# Side-chain replacements in a minibinder for a bacterial endonuclease

A phenylalanine on one of the target's strands offers its flat, nonpolar ring to an incoming binder. The target is a DNA/RNA non-specific endonuclease from Micromonosporaceae, possibly a single domain, and the binder has 74 residues. Every structure and binding outcome here is computed rather than measured.

Target: MNRPLQPNMHYVERHTGYRYSTDGKGRVSSFGGKLQLAHGNRNSYQQGVSGGSDRLSTDQGGHLFAHIFRGPGERINLVPMDRTINLSDWKKMENTWANALKAGSDVQVSGRTFYPPGSSSLRPSHLLVTYQIDNQPPVVVPFRNK

Starting binder: MDVFEAFFSGKISIEEFEKALSKSKSWKEFFKYILKLVKEVEGSEEEALEYFKTVFIRAGLSKNNGNFRFVPPN

Predicted starting complex, target first:
Amino acid sequence: MNRPLQPNMHYVERHTGYRYSTDGKGRVSSFGGKLQLAHGNRNSYQQGVSGGSDRLSTDQGGHLFAHIFRGPGERINLVPMDRTINLSDWKKMENTWANALKAGSDVQVSGRTFYPPGSSSLRPSHLLVTYQIDNQPPVVVPFRNK
Amino acid sequence: MDVFEAFFSGKISIEEFEKALSKSKSWKEFFKYILKLVKEVEGSEEEALEYFKTVFIRAGLSKNNGNFRFVPPN
Repeated sequence: MNRPLQPNMHYVERHTGYRYSTDGKGRVSSFGGKLQLAHGNRNSYQQGVSGGSDRLSTDQGGHLFAHIFRGPGERINLVPMDRTINLSDWKKMENTWANALKAGSDVQVSGRTFYPPGSSSLRPSHLLVTYQIDNQPPVVVPFRNK
Repeated sequence: MDVFEAFFSGKISIEEFEKALSKSKSWKEFFKYILKLVKEVEGSEEEALEYFKTVFIRAGLSKNNGNFRFVPPN
């Protein structure tokens, strides 16, 4: 999170099919996929991918796809995110997804991250998330990351 | 879509484009949000407008006649 990723990269995480793109400054610019629930007990994927050694206690809230959705712990899935957003509105959205998946629904997600003018900061200033549960009308949720 | 193509090619004004979106409160609110967003972020006007187009395409693919729900920011 404190170093840029490969710039202009398109990455597909093999086990989930979750996709990510980076901009010309090596910052995550888009993400998406068909959500899946993590199954069973906690595993090395949840411990290693959700926070790494230094990130486990302080940075778990920055996952684009949380561990409950089998989100990888790789840096491509992690963005600096305001703690208040992470613990409230973002979590409410994730709970909506989790409940839909538990009820047997499909949930498709796509999102974009945006960055301040003139900055090389790895911290997005805004996120926009679109999701669709089955054939219901899509839902668009904006987040200001401050 | 002719309306999006006309707007992005400069054939219709921003006022005409907003009027064409008038059949959906969510589209009007989202478009207003996107216009505000592009003033606050670097190099993201094209990305923000492409995201706006993507929402339209997704809604069309969902067979909801372009209907979607925009959650206004707090």

Each trial modifies the best design so far and is compared with it. All replacements are in the binder, and residues numbered above 100 always belong to the target.

Trial 1. Is there any binding penalty from Asn64Met, Asn67Met and Phe68Tyr? Prediction: yes, a large one. In this binder loop, Asn64 hydrogen-bonds to the backbone of Asn135, Asn67 grazes the target, and Phe68 rests against Pro138 and Val140. Methionine cannot make that bond, and tyrosine brings a hydroxyl to a nonpolar patch. Either may matter, but the variant cannot be placed reliably.

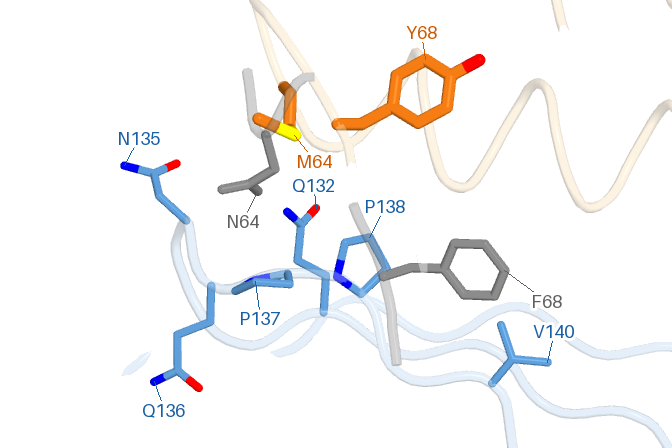
Phe68Tyr and Asn64Met overlaid on the earlier pose near Asn135, Pro138 and Val140, with old side chains gray, new ones orange and target residues blue. Dashes in these pictures mark polar contacts in a single prediction; some don't hold up in repeat predictions, and the text doesn't count them.

Trial 2. Are Glu42Val and Ser62Tyr, both in loops, worth making? Prediction: probably not, as binding falls. Glu42 forms a salt bridge with the target's Lys25 and a backbone hydrogen bond with Tyr115, while Ser62 hardly reaches the target. No dependable pose emerges, though valine could not keep the salt bridge.

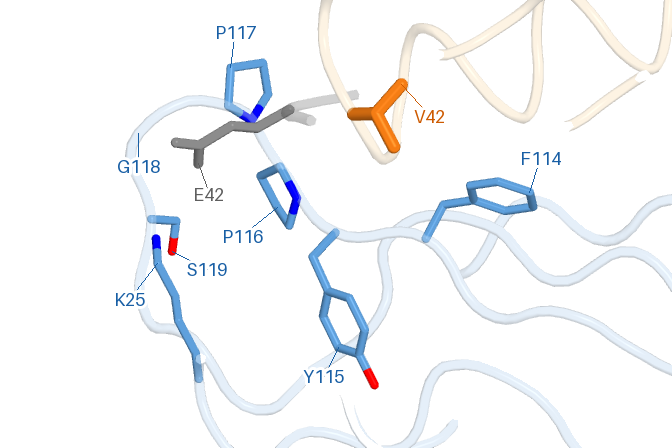
Glu42Val overlaid on the earlier pose near the target's Lys25, Tyr115 and Pro117.

Trial 3. Briefly, what do Asn64Ile and Phe70Tyr do to binding? Prediction: they impair it severely. Phe70, on the binder's strand, lies against Val140 and Pro142. The variant's placement is uncertain, but it again removes Asn64's hydrogen-bonding group and adds a hydroxyl beside nonpolar residues.

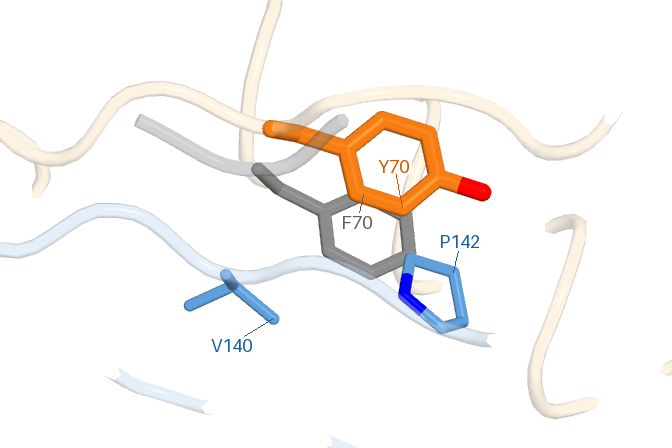
Phe70Tyr beside Val140 and Pro142.

Trial 4. Do Ala48Leu and Val71Ile make the association less stable? Prediction: no, it becomes more stable. Leu48, in helix 4, meets Phe114 as alanine did, but with a larger side chain. Ile71 keeps the strand's backbone bond to Val140 and touches Val139 as well as Val141. Fuller nonpolar packing plausibly explains the gain, and both replacements carry forward.

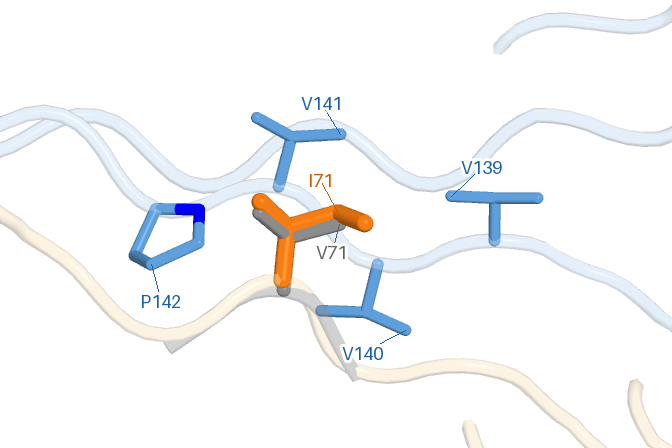
Val71Ile beside Val139, Val140 and Val141.

Trial 5. Can Lys36Arg, Glu42Met and Leu48Met be regarded as beneficial for engaging the target? Prediction: no, they are highly detrimental. Arginine keeps a positive charge in helix 3, where Lys36 sits near Arg144. Met42 cannot reproduce the salt bridges to the target's Lys25 and Arg27, and Met48 substitutes a more flexible chain where leucine met Phe114. Without a trustworthy pose, the cause remains open.

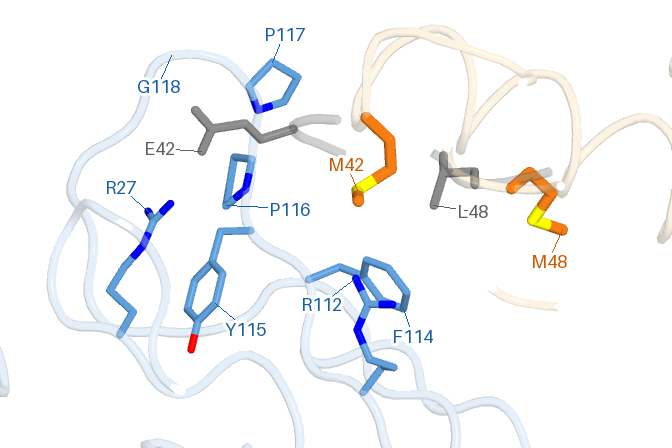
Glu42Met and Leu48Met overlaid on the earlier pose near the target's Arg27, Phe114 and Tyr115.

Trial 6. Do Phe30Arg and Pro72Tyr carry a binding penalty? Prediction: yes, a heavy one. Phe30, in helix 3, leans on Val140, whereas loop residue Pro72 only brushes Pro142. A charge probably suits that valine poorly, and losing proline may loosen the tail, but no reliable complex is available to check.

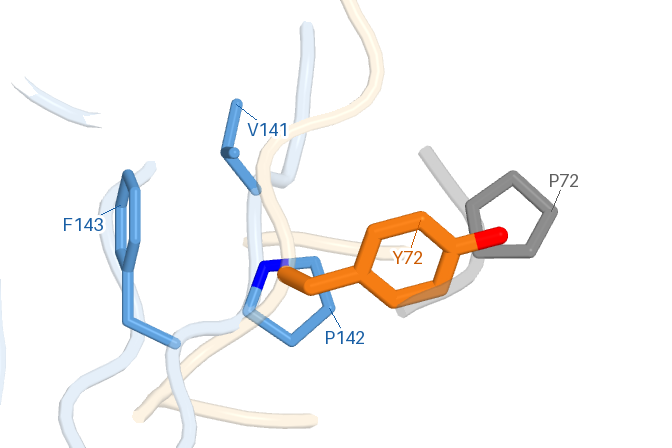
Pro72Tyr overlaid on the earlier pose near Val141, Pro142 and Phe143.

Trial 7. Are Tyr51Phe, Thr54Glu and Asn67Lys worth trying? Prediction: probably yes, as binding improves. In helix 4, Phe51 keeps tyrosine's contacts with Arg112 and Leu128 and adds Val129, Thr130 and Val140. Where Thr54 had no lasting contact, Glu54 hydrogen-bonds to Ser110 and forms a salt bridge with Arg112. Lys67 settles against Pro137. Each could contribute, and all three carry forward.

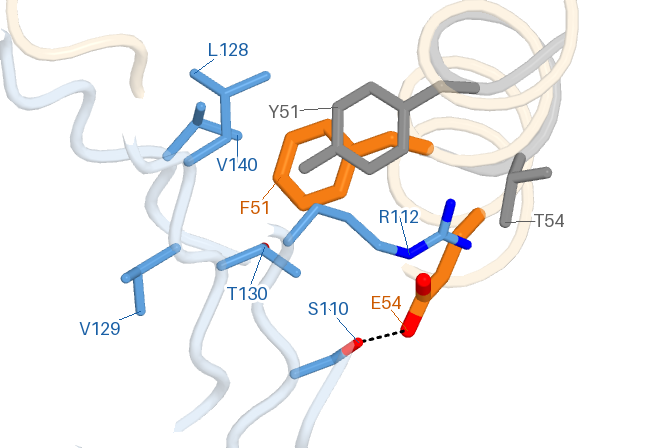
Tyr51Phe and Thr54Glu with Ser110, Arg112, Leu128 and Thr130.

Trial 8. In short, how do Val41Glu, Lys63Glu and Arg69Ile affect binding? Prediction: they impair it greatly. Loop residue Val41 nestles against Phe114 and His126, but glutamate holds neither, probably because charge fits poorly there. The binder shifts and loses its salt bridge to the target's Lys25. Loop position 63 still has no stable partner, and Ile69 keeps the strand pairing.

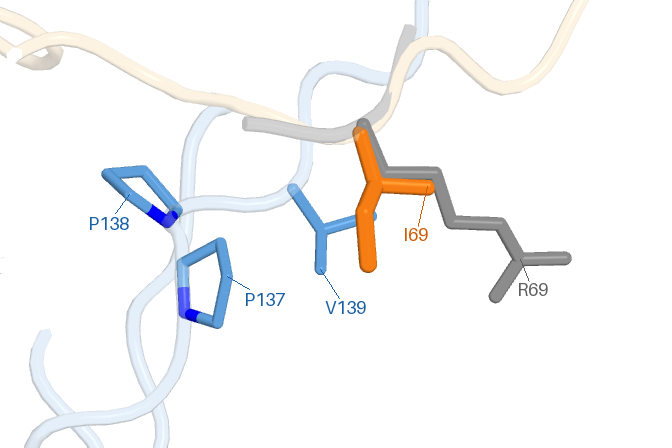
Arg69Ile beside Pro137, Pro138 and Val139.

Trial 9. Do Val3Pro, Phe17Leu and Arg58Met destabilize the complex? Prediction: yes, considerably. Met58, in helix 4, removes a positive charge near the target's Arg19 and adds contacts with Thr130 and Gln132, although Phe51 and Val55 lose some packing. Positions 3 and 17 lie in helices away from the interface, so damage to the binder's fold is possible.

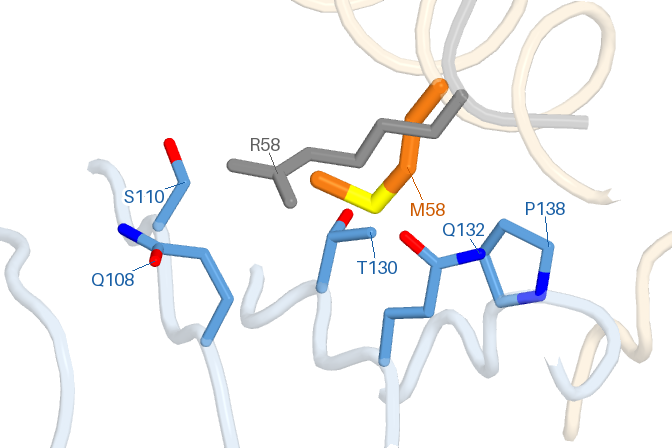
Arg58Met near Thr130, Gln132 and Pro138.

Trial 10. Can Leu37Ile and Lys63Glu be considered beneficial? Prediction: no, they are strongly detrimental. Leu37, in helix 3, sits against His126 and Leu128, but isoleucine merely skims His126, and Phe51 loses Val129 and Val140. Glu63 only grazes Asn135. Isoleucine branches closer to the backbone, which may spoil the fit.

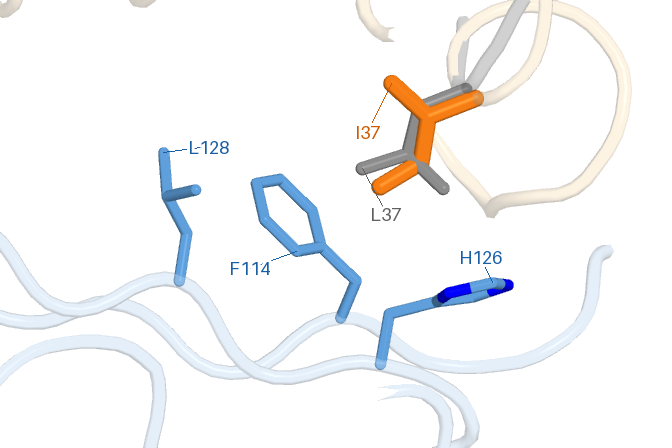
Leu37Ile near Phe114, His126 and Leu128.

Trial 11. Is there a binding penalty from Lys63Glu and Arg69Ile alone? Prediction: yes, there is. Glu63 reaches Asn135, and Ile69 preserves arginine's backbone bonds to Pro138 and Val140, yet Glu54 loses Ser110 and Phe51 loses Val129. The local contacts do not explain this. The loss is smaller than in trial 8, suggesting that Val41Glu does additional harm there.

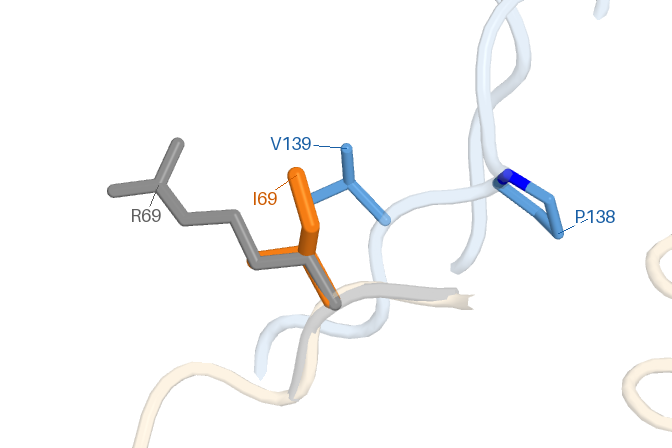
Arg69Ile beside Pro138 and Val139.

Trial 12. Would Arg58Gln and Lys67Met be worthwhile? Prediction: probably not, since binding declines. Gln58 keeps the contact with Pro138, removes the positive charge near the target's Arg19 and hydrogen-bonds to Thr130. Met67 touches Pro137 as lysine did. These seemingly harmless changes leave the decline unexplained.

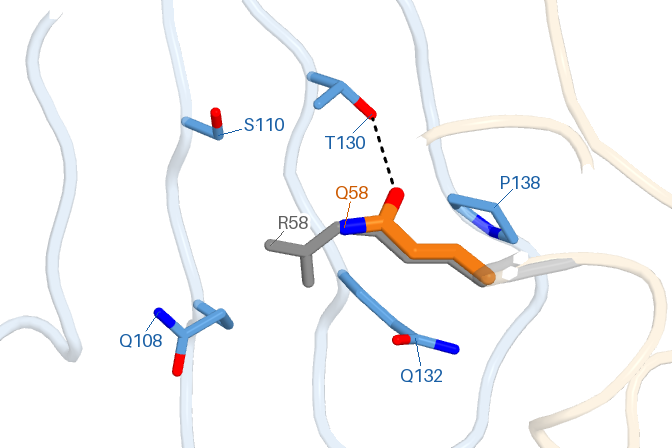
Arg58Gln near Thr130, Gln132 and Pro138.

Trial 13. Briefly, what do Leu37Ile, Phe51Tyr and Glu54Tyr mean for binding? Prediction: they impair it sharply. Ile37 trades Leu128 for Phe114. Tyr51 keeps Arg112 and gains Phe114 but leaves Leu128, Val129, Thr130 and Val140. Tyr54 loses glutamate's bonds to Ser110 and Arg112. Both nonpolar packing and charge pairing appear to suffer.

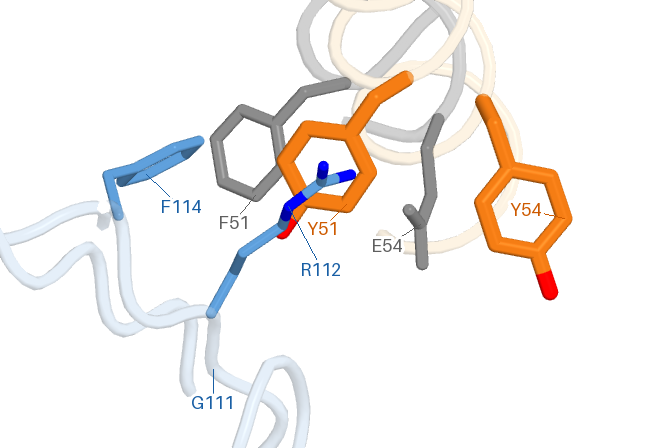
Phe51Tyr and Glu54Tyr near Arg112 and Phe114, with the old binder overlaid on the new pose.

Trial 14. Do Leu37Ile and Glu50Ile make the association less stable? Prediction: yes, much less. Ile37 keeps His126 but again misses Leu128. Position 50, in helix 4, only skirts Arg112 with either side chain. The recurring loss points toward position 37, although removing an acid near Arg112 may also count.

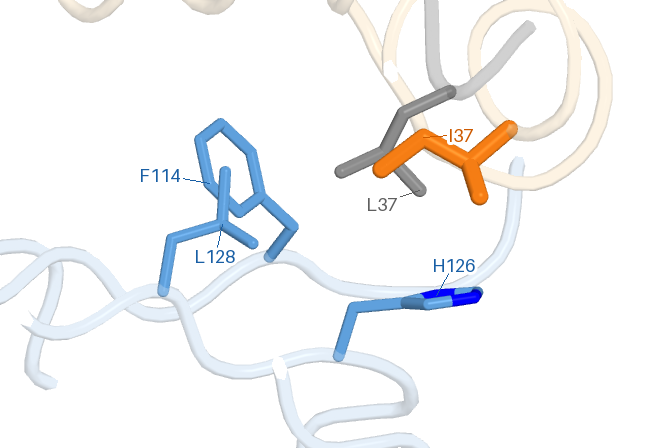
Leu37Ile with Phe114, His126 and Leu128.

Trial 15. Can Leu48Val and Glu54Lys be regarded as helpful for engagement? Prediction: no, they are very detrimental. The shorter Val48 no longer holds Phe114. Lys54 loses the bonds to Ser110 and Arg112, whose charge probably repels it. The binder's Tyr33 and Leu37 also slip off Leu128.

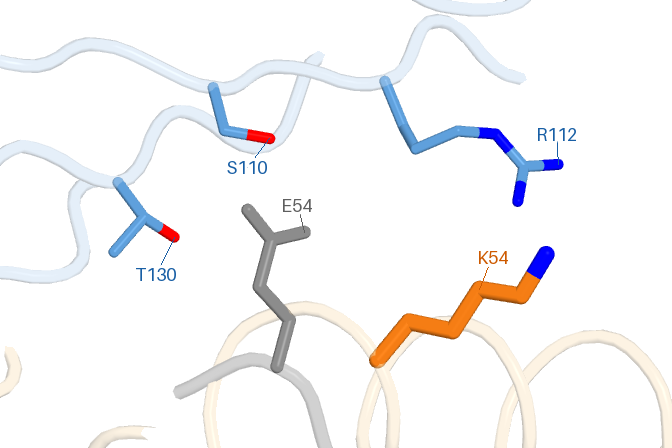
Glu54Lys near Ser110, Arg112 and Thr130.

Trial 16. Is there any binding penalty from Glu42Trp, Arg58Leu and Ala59Phe? Prediction: yes, a large one. Trp42 meets Phe114 but gives up the bonds to the target's Lys25, Arg27 and Tyr115. In helix 4, Leu58 and Phe59 leave Pro138, the former for Arg112 and the latter for Ser110, Leu128 and Thr130. The binder shifts, and the new packing apparently cannot compensate.

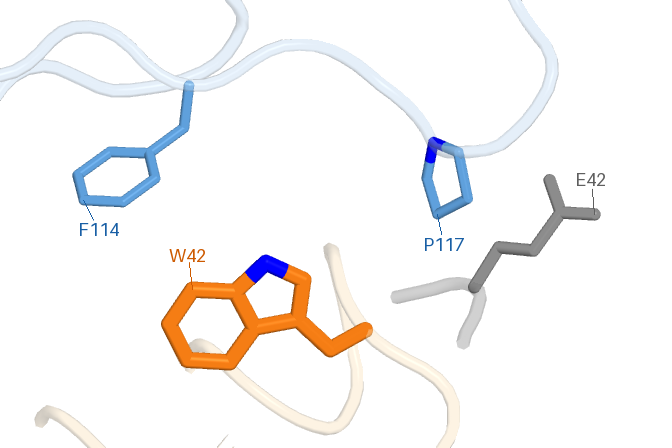
Glu42Trp near Phe114 and Pro117, with the old binder overlaid on the new pose.

The best design overall comes from trial 7 and carries Ala48Leu, Tyr51Phe, Thr54Glu, Asn67Lys and Val71Ile. It is predicted to bind far better than the starting binder, with a confidently modelled interface.

Final binder: MDVFEAFFSGKISIEEFEKALSKSKSWKEFFKYILKLVKEVEGSEEELLEFFKEVFIRAGLSKNNGKFRFIPPN

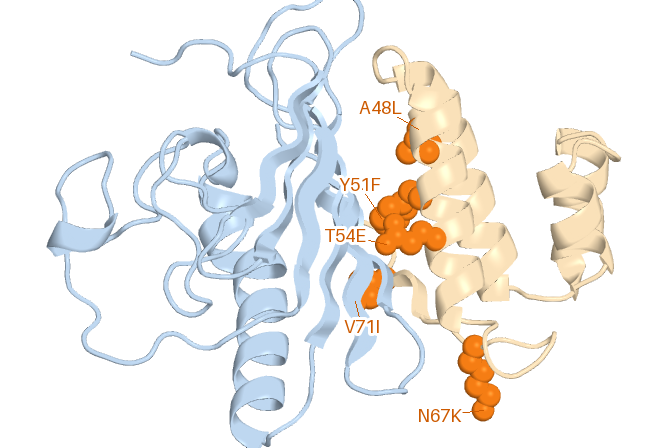
The final complex, with the target pale blue, the binder pale orange and side chains that differ from the start as orange spheres.

What does this target want from a binder? The predictions favor nonpolar packing across its strands: the binder's Val41 and Leu48 on Phe114, Leu37 and Phe51 on Leu128, and Phe30, Phe68 and Phe70 around Val140. They favor a binder strand that pairs with the target's backbone through Arg69 and Ile71, the isoleucine also touching Val139. At the edges they favor acids, with Glu42 facing the target's Lys25 and Arg27, and Glu54 facing Ser110 and Arg112.

The predictions argue against removing those acids, placing charges at binder positions 30 or 41, using tyrosine at 51, 68 or 70, shortening Leu48 or exchanging Leu37 for isoleucine. Every variant that replaces Arg58 also fares worse, despite that residue's nearness to a positive charge. Because replacements come in groups, these single-position preferences remain inferences.